Engineer: An arginine juts from a helix of our target, a bacterial AMP-binding enzyme C-terminal domain-containing protein, near an exposed strand edge.

The target sequence is MLTDGWFHTGDIGYLDEDGFLFLVDRAKDMVLRSGENVYCAEVEAAIYEHPAVAEAAVFAVPDERHGEVVGVAVVLLPDAELTAADLQAHTRTLIAGFKVPEHVWFRDESLPRNANGKFVKRQLREDLVGTPTAV

The starting minibinder is SHHYTVKDEDMKIEKWKGSSGRDWYFVLIPLYENGEEVDEFRAVFSKKIYEKVKNMSAAEVIEYLRSL

In silico complex, binder last:
């Protein structure tokens, strides 16, 4: 499918000069990072293997360069210590580097859940994106 | 073959400043089936595209962006 200088085989397109579009359609529990699909469940599973992690919710973070990048909100077990760098290094041993969260937020309180016990990721994204991350 | 509905009041276009000083934009539009949110439409785009969509309804934004 070729139209108007756009390449329409995926969710990423560039126009001439300063025009660009990253489009994520059917976005539930997925991050689209530079045309690479990152499924949140795979990233969450890797993070949950770390013994310090009590809760982890992975979601898409808007990004000018990649369209989206991987972000995570993490609650640690009581008295556990873990830096963002240590979490990222752990995760990198288990999954491909582009799937490793670029933004890590550590939270002191349990992550919001709906009545079915699932994390309310849109609320997390709205609350956290644009705030300082742990680096 | 699902039919989604959207709500204009749920659409929020956010303006962000890039490291080069260039404005860029993000939109998230929840998608509904039978009154329940079942998915989302998300896009990141340039100012050039923002100028085209800034006065559109949520349905028009989705249709326009999908056509590019």
């Amino acid at each position: 499918m070729l139209t108007d200088g756009w390449f329409h085989t995926g969710d990423i397109g560039y126009l001439d000069e300063d025009g660009f579009l990253f489009l994520v359609d059917r976005a539930k529990d997925m991050v689209l990072r530079s045309g690479e699909n990152v499924y949140c469940a795979e990233v969450e599973a890797a993070i949950y293997e770390h013994p310090a992690v009590a809760e982890a919710a992975v979601f898409a973070v808007p990004d000018e360069r990649h369209g989206e990048v991987v972000g995570v909100a993490v609650v640690l077990l009581p008295d556990a210590e873990l830096t963002a760098a240590d979490l990222q290094a752990h995760t990198r041993t288990l999954i491909a580097g582009f799937k490793v969260p670029e933004h890590v937020w550590f939270r002191d309180e349990s992550l919001p859940r709906n009545a079915n016990g699932k994390f309310v990721k849109r609320q997390l994204r709205e609350d956290l994106v644009g705030t300082p991350t742990a680096v | 073959s699902h039919h989604y509905t959207v709500k204009d009041e749920d659409m929020k276009i956010e303006k962000w400043k890039g490291s080069s000083g260039r404005d860029w934009y993000f939109v998230l539009i929840p998608l509904y089936e039978n009154g329940e949110e079942v998915d989302e439409f998300r896009a990141v785009f340039s100012k050039k595209i923002y100028e085209k969509v800034k006065n559109m309804s949520a349905a028009e934004v989705i249709e326009y962006l999908r056509s590019l």

How do they meet?

Analyst: Every structure and outcome here is a computed prediction, untested by experiment. The binder's third strand pairs with the target's backbone around Phe22 and Val24, its second strand lies against target Pro62 and that arginine, Arg122, and its helices cover target Leu15 and Leu21.

Engineer: What does the replacement K12S do?

Analyst: It is predicted to be harmless, with no real benefit. Neither lysine nor serine at this first-strand position keeps steady contact with the target, and the starting design remains the incumbent.

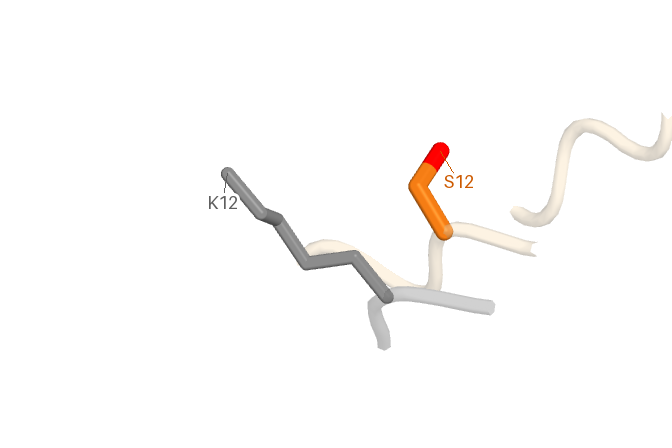
K12S, with the old side chain gray and the new one orange; target residues, blue in these close-ups, are too distant to appear here. Each close-up shows one of several predicted models, with close polar atoms joined by dashes; the text counts only contacts that most of the models share.

Engineer: And L65M with L68I, at the binder's C-terminal end?

Analyst: Together they are a predicted loss. Both leucines rest on target Leu21, and the new design has no reliable pose. That patch may prefer leucine's shape, but neither replacement can be blamed individually.

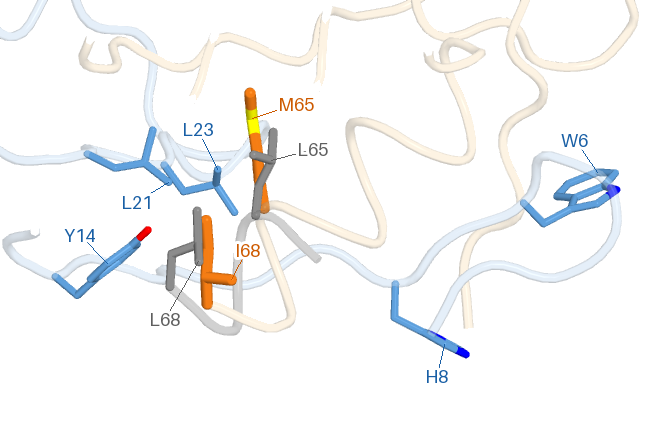
L65M and L68I near target Trp6, Leu21 and Leu23.

Engineer: How about E14F with L28Q?

Analyst: A large predicted gain makes this the incumbent. Binder Gln28 lies against target Arg122 as leucine does, but adds hydrogen bonds to target Arg125 and Glu126. Binder Phe14 grazes Glu126, where glutamate has no steady contact, and binder Lys12 now forms a salt bridge to it. An amide plausibly suits this charged helix, though the pair shares the credit.

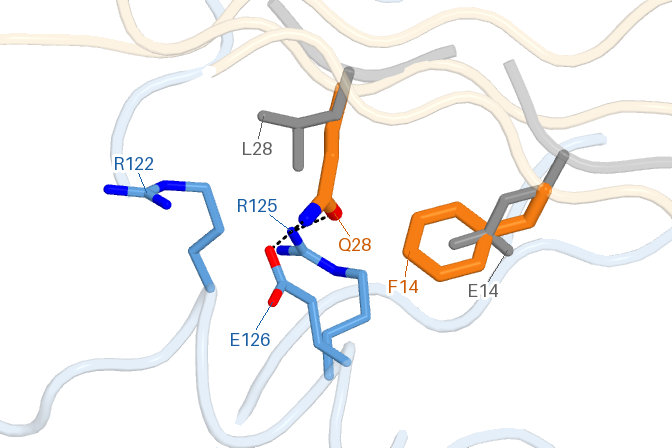
E14F and L28Q beside target Arg122, Arg125 and Glu126.

Engineer: What about F26Y on the second strand?

Analyst: It is predicted to be neutral, so Phe26 stays. Either ring sits against target Pro62 and Arg125, and the hydroxyl finds no new partner.

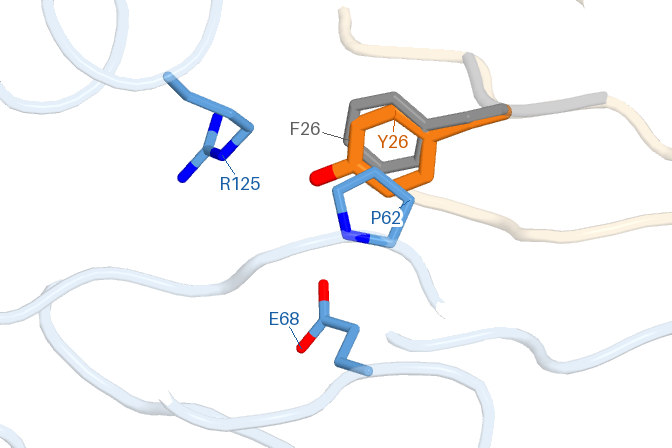
F26Y with target Pro62, Glu68 and Arg125.

Engineer: R42H, in the third strand?

Analyst: That is predicted to destabilize the complex severely. Binder Arg42 pairs backbones with target Val24, hydrogen-bonds to the backbone of target Met30 and forms a salt bridge with target Glu68. Histidine yields no trustworthy pose, perhaps because it is shorter and mostly uncharged.

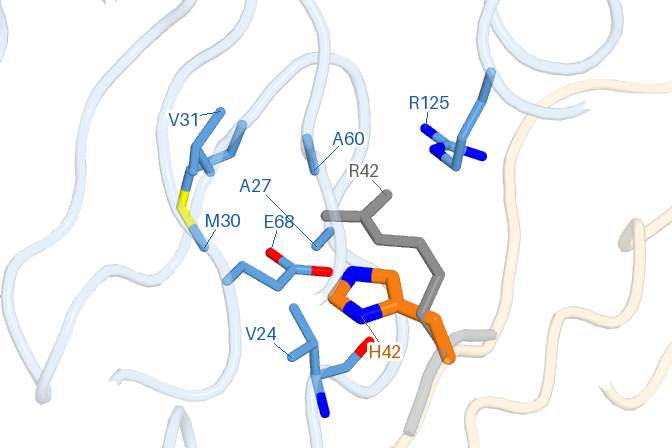
R42H laid onto the earlier pose, near target Val24, Met30 and Glu68.

Engineer: And D39Q on the same strand?

Analyst: It is predicted to be helpful and becomes the incumbent. Like aspartate, glutamine rests on target Arg26 and Lys28 and bonds to the Lys28 backbone, though it drops a bond to target Ala27. Binder Phe14 settles onto target Glu126 and Val129, while binder Lys12 loses its salt bridge. These mixed changes do not clearly explain the gain.

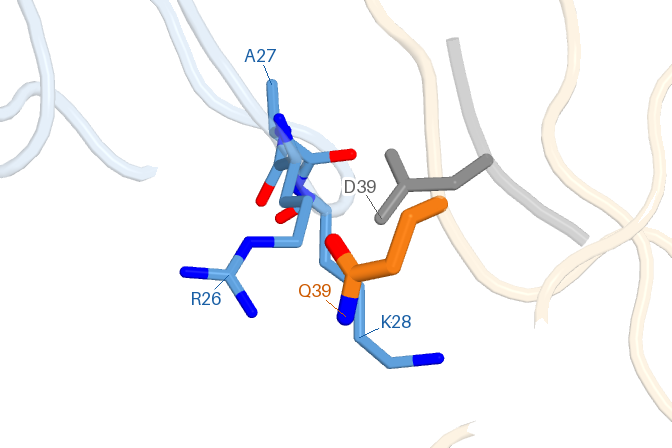
D39Q beside target Arg26, Ala27 and Lys28.

Engineer: What happens with E40L?

Analyst: The predicted loss is large. Binder Glu40 forms salt bridges with target Arg122 and Arg125, and backbone bonds with target Arg26 and Ala27. Leucine merely leans on target Lys28 and Arg122, and the binder shifts. The two arginines probably need a negative partner.

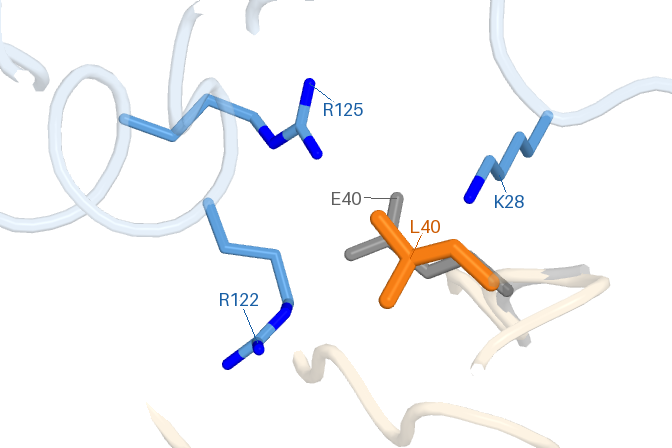
E40L near target Lys28, Arg122 and Arg125, with the old binder laid onto the new pose.

Engineer: Suppose Q28L restores the original leucine?

Analyst: That is predicted to be very harmful. Leucine touches target Arg122 and Arg125 but cannot make glutamine's hydrogen bond to Arg125, and binder Phe26 loses contact with that arginine. Since Phe14 is still present, this isolates a contribution from Gln28.

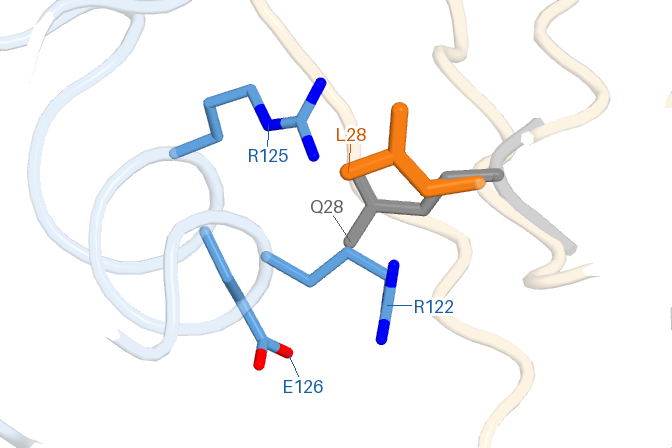
Q28L facing target Arg122, Arg125 and Glu126.

Engineer: Q28E together with K48T?

Analyst: The pair is predicted to destabilize the complex greatly. Binder Glu28 makes a salt bridge with target Arg125, but in the binder's first helix, Thr48 only brushes target Asp18, which lysine lies against. The pose moves, and either replacement could be responsible.

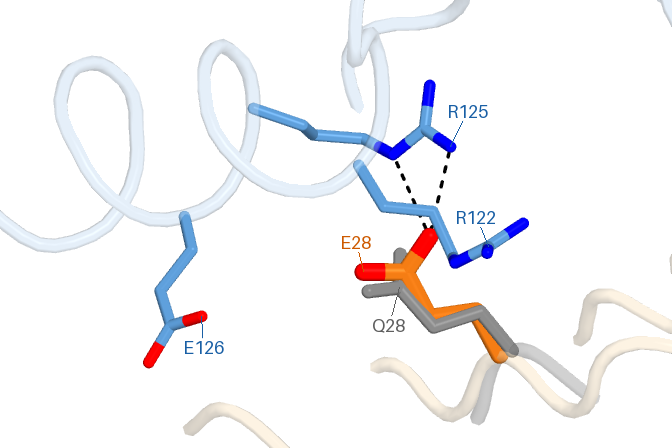
Q28E with target Arg122, Arg125 and Glu126.

Engineer: What of G18I with E37W?

Analyst: They bring a heavy predicted loss. Binder Gly18 just reaches target Glu64, and binder Glu37 forms a salt bridge with target Arg122. With both replaced, no dependable pose emerges. Added bulk or the missing charge could explain it.

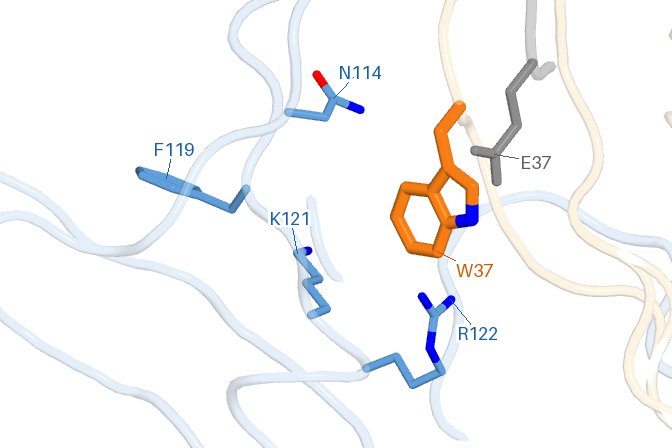
E37W near target Phe119, Lys121 and Arg122.

Engineer: And W16Y, on the first strand?

Analyst: It is predicted to be strongly harmful. Tryptophan spans target Pro62, Asp63 and Glu64, whereas tyrosine reaches only Pro62. Covering this loop seems to take the larger ring system.

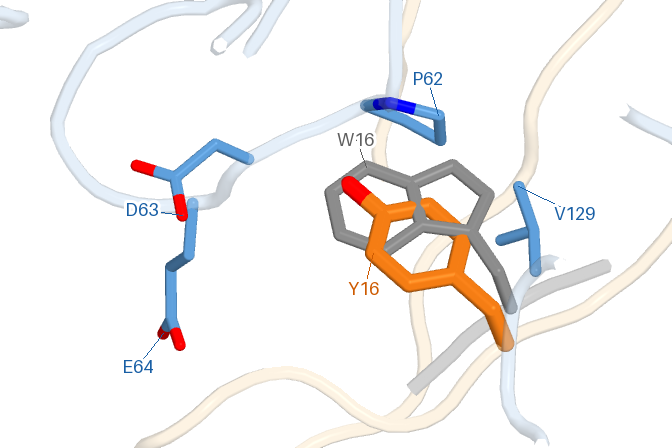
W16Y with target Pro62, Asp63, Glu64 and Val129.

Engineer: S46G, in the loop after the third strand?

Analyst: That is predicted to be harmless, and the incumbent stands. Serine skims target Asp18, Gly19 and Phe20, while glycine makes a backbone hydrogen bond with Phe20. The side chain appears dispensable.

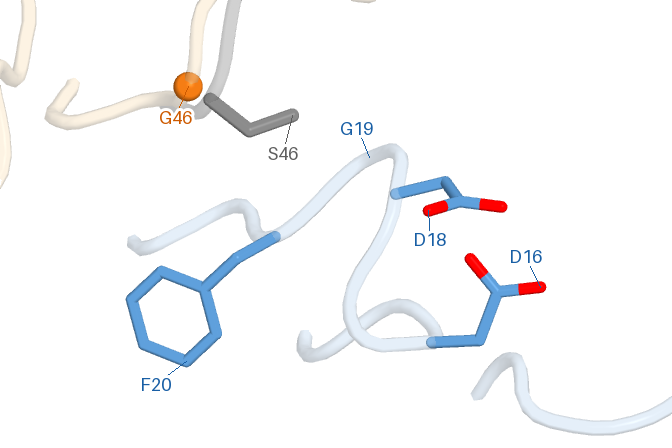
S46G beside target Asp18, Gly19 and Phe20.

Engineer: How does E40N with K48R fare?

Analyst: It is a major predicted loss, with no credible pose. Asparagine lacks glutamate's charge for target Arg122 and Arg125, which fits the leucine result. However, arginine replacing the lysine against target Asp18 may also contribute.

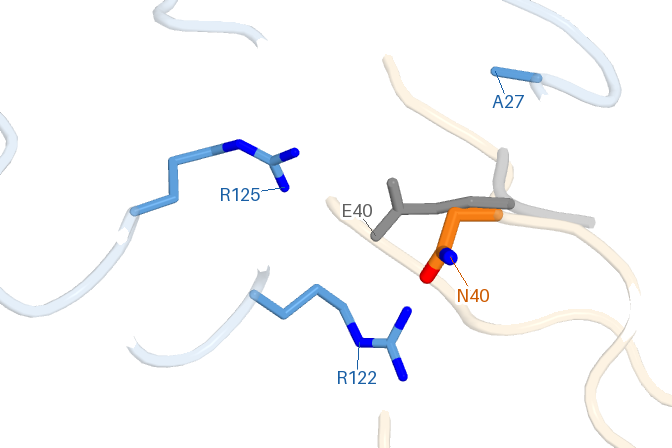
E40N laid onto the earlier pose, near target Ala27, Arg122 and Arg125.

Engineer: And A43K?

Analyst: Lysine there is predicted to destabilize the complex badly. Binder Ala43 sits against target Leu23; lysine holds no steady contact, and the binder slips. A long, charged side chain probably fits poorly at this hydrophobic spot in the strand pairing.

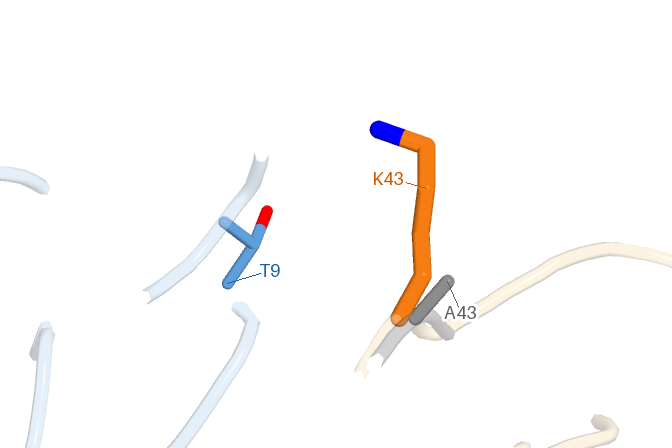
A43K near target Thr9, with the old binder laid onto the new pose.

Engineer: What does K12S do in the present incumbent?

Analyst: Here it is a predicted gain, and it is carried forward. Lysine now only rests against target Glu126, whereas serine hydrogen-bonds to it. The same replacement is neutral in the starting design, so the intervening changes have probably brought this position within useful reach.

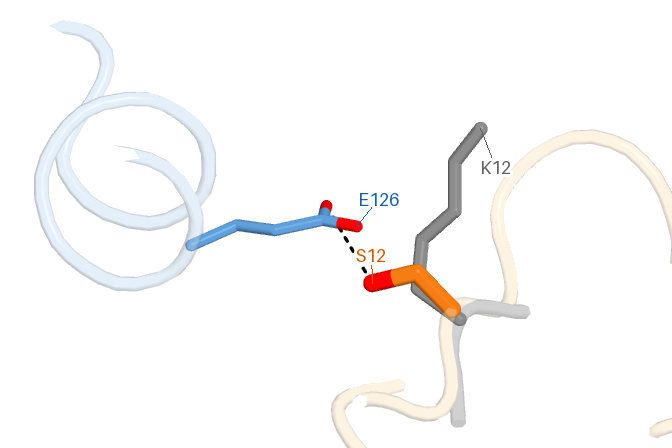
K12S beside target Glu126.

Engineer: And Q28E alone?

Analyst: It is predicted to be very harmful. Glutamine hydrogen-bonds to target Arg125 and the backbone of target Arg122. Glutamate gains a salt bridge with Arg125 but loses the backbone bond, and the pose shifts. Glutamine's ability to donate a hydrogen bond, which leucine also lacks, may matter more than charge.

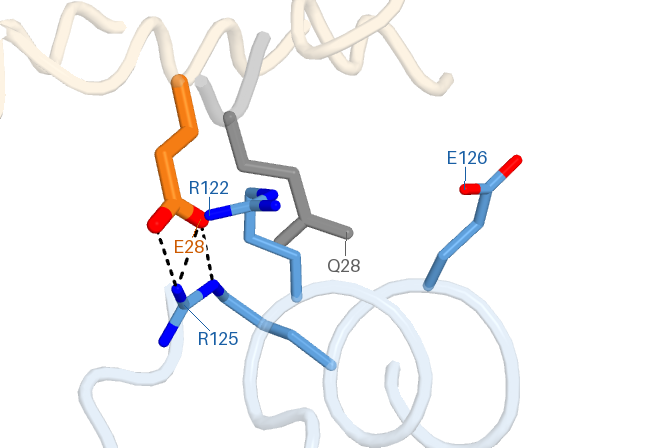
Q28E against target Arg122, Arg125 and Glu126.

Engineer: What if F26W accompanies Q28E?

Analyst: The result is a large predicted loss. Binder Trp26 keeps phenylalanine's contacts with target Pro62 and Arg125 and adds target Glu68, but binder Glu28 again lacks the bond to the Arg122 backbone. Tryptophan offers no rescue, and its own effect is unresolved.

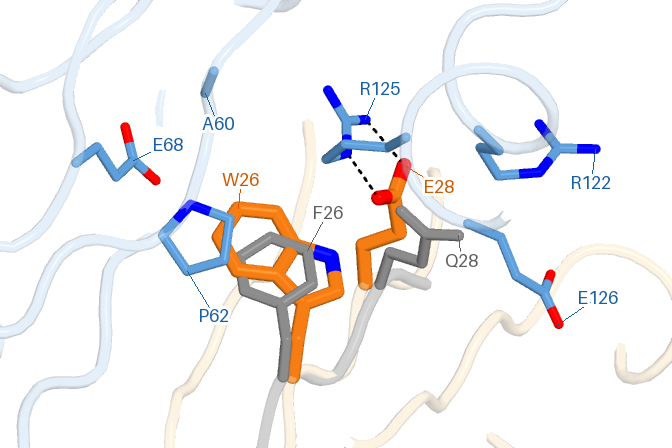
F26W and Q28E among target Pro62, Glu68, Arg122 and Arg125.

Engineer: And R42G?

Analyst: It is predicted to destabilize the complex sharply. Glycine preserves the backbone pairing with target Val24 but loses arginine's links to target Met30 and Glu68. Together with histidine, this suggests that arginine's reach and charge matter, despite the like charge of target Arg125 nearby.

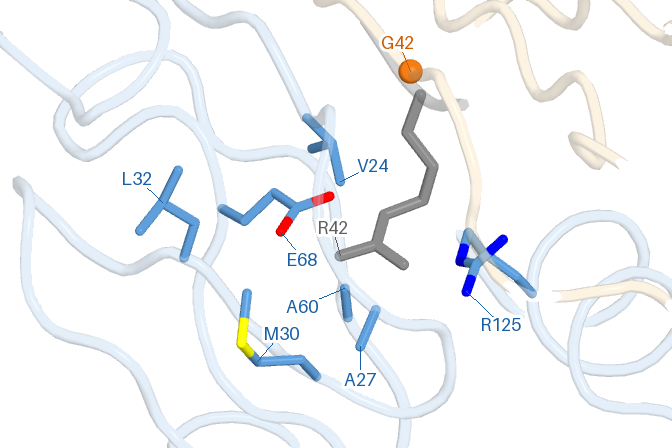
R42G with target Val24, Met30, Glu68 and Arg125.

Engineer: Which design comes out best overall?

Analyst: The one carrying K12S, E14F, L28Q and D39Q, a large predicted gain over the start, with a confidently modelled interface.

Its sequence is SHHYTVKDEDMSIFKWKGSSGRDWYFVQIPLYENGEEVQEFRAVFSKKIYEKVKNMSAAEVIEYLRSL

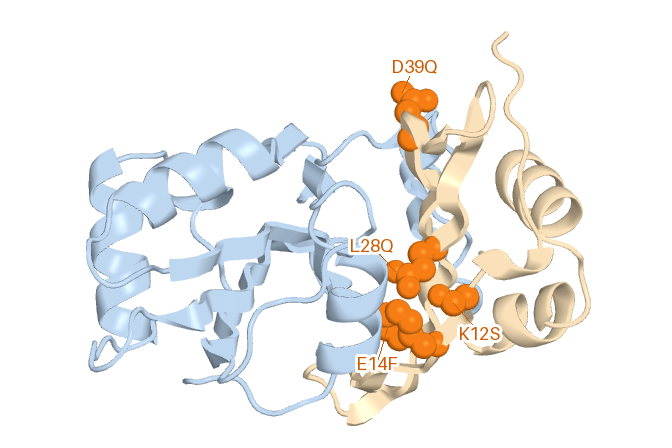
The final complex, target pale blue and binder pale orange, with side chains that differ from the start as orange spheres.

Engineer: So what does this target want from a binder?

Analyst: The predictions favor a strand paired along target Phe20 to Ala27, carrying Gln39, a negative Glu40 for target Arg122 and Arg125, a long, positive Arg42 for target Glu68, and a small Ala43 against target Leu23. Facing the target's helix, they favor a neutral amide at binder position 28 and Ser12 for target Glu126, with Phe14 alongside. Over target Pro62, they favor binder Trp16 and either phenylalanine or tyrosine at 26. The leucines on target Leu21 look worth keeping, though the evidence is only joint.

They disfavor removing the charge at binder position 40 or 42, shrinking the ring at 16, putting lysine at 43, and placing leucine or glutamate at 28, even though glutamate offers a salt bridge.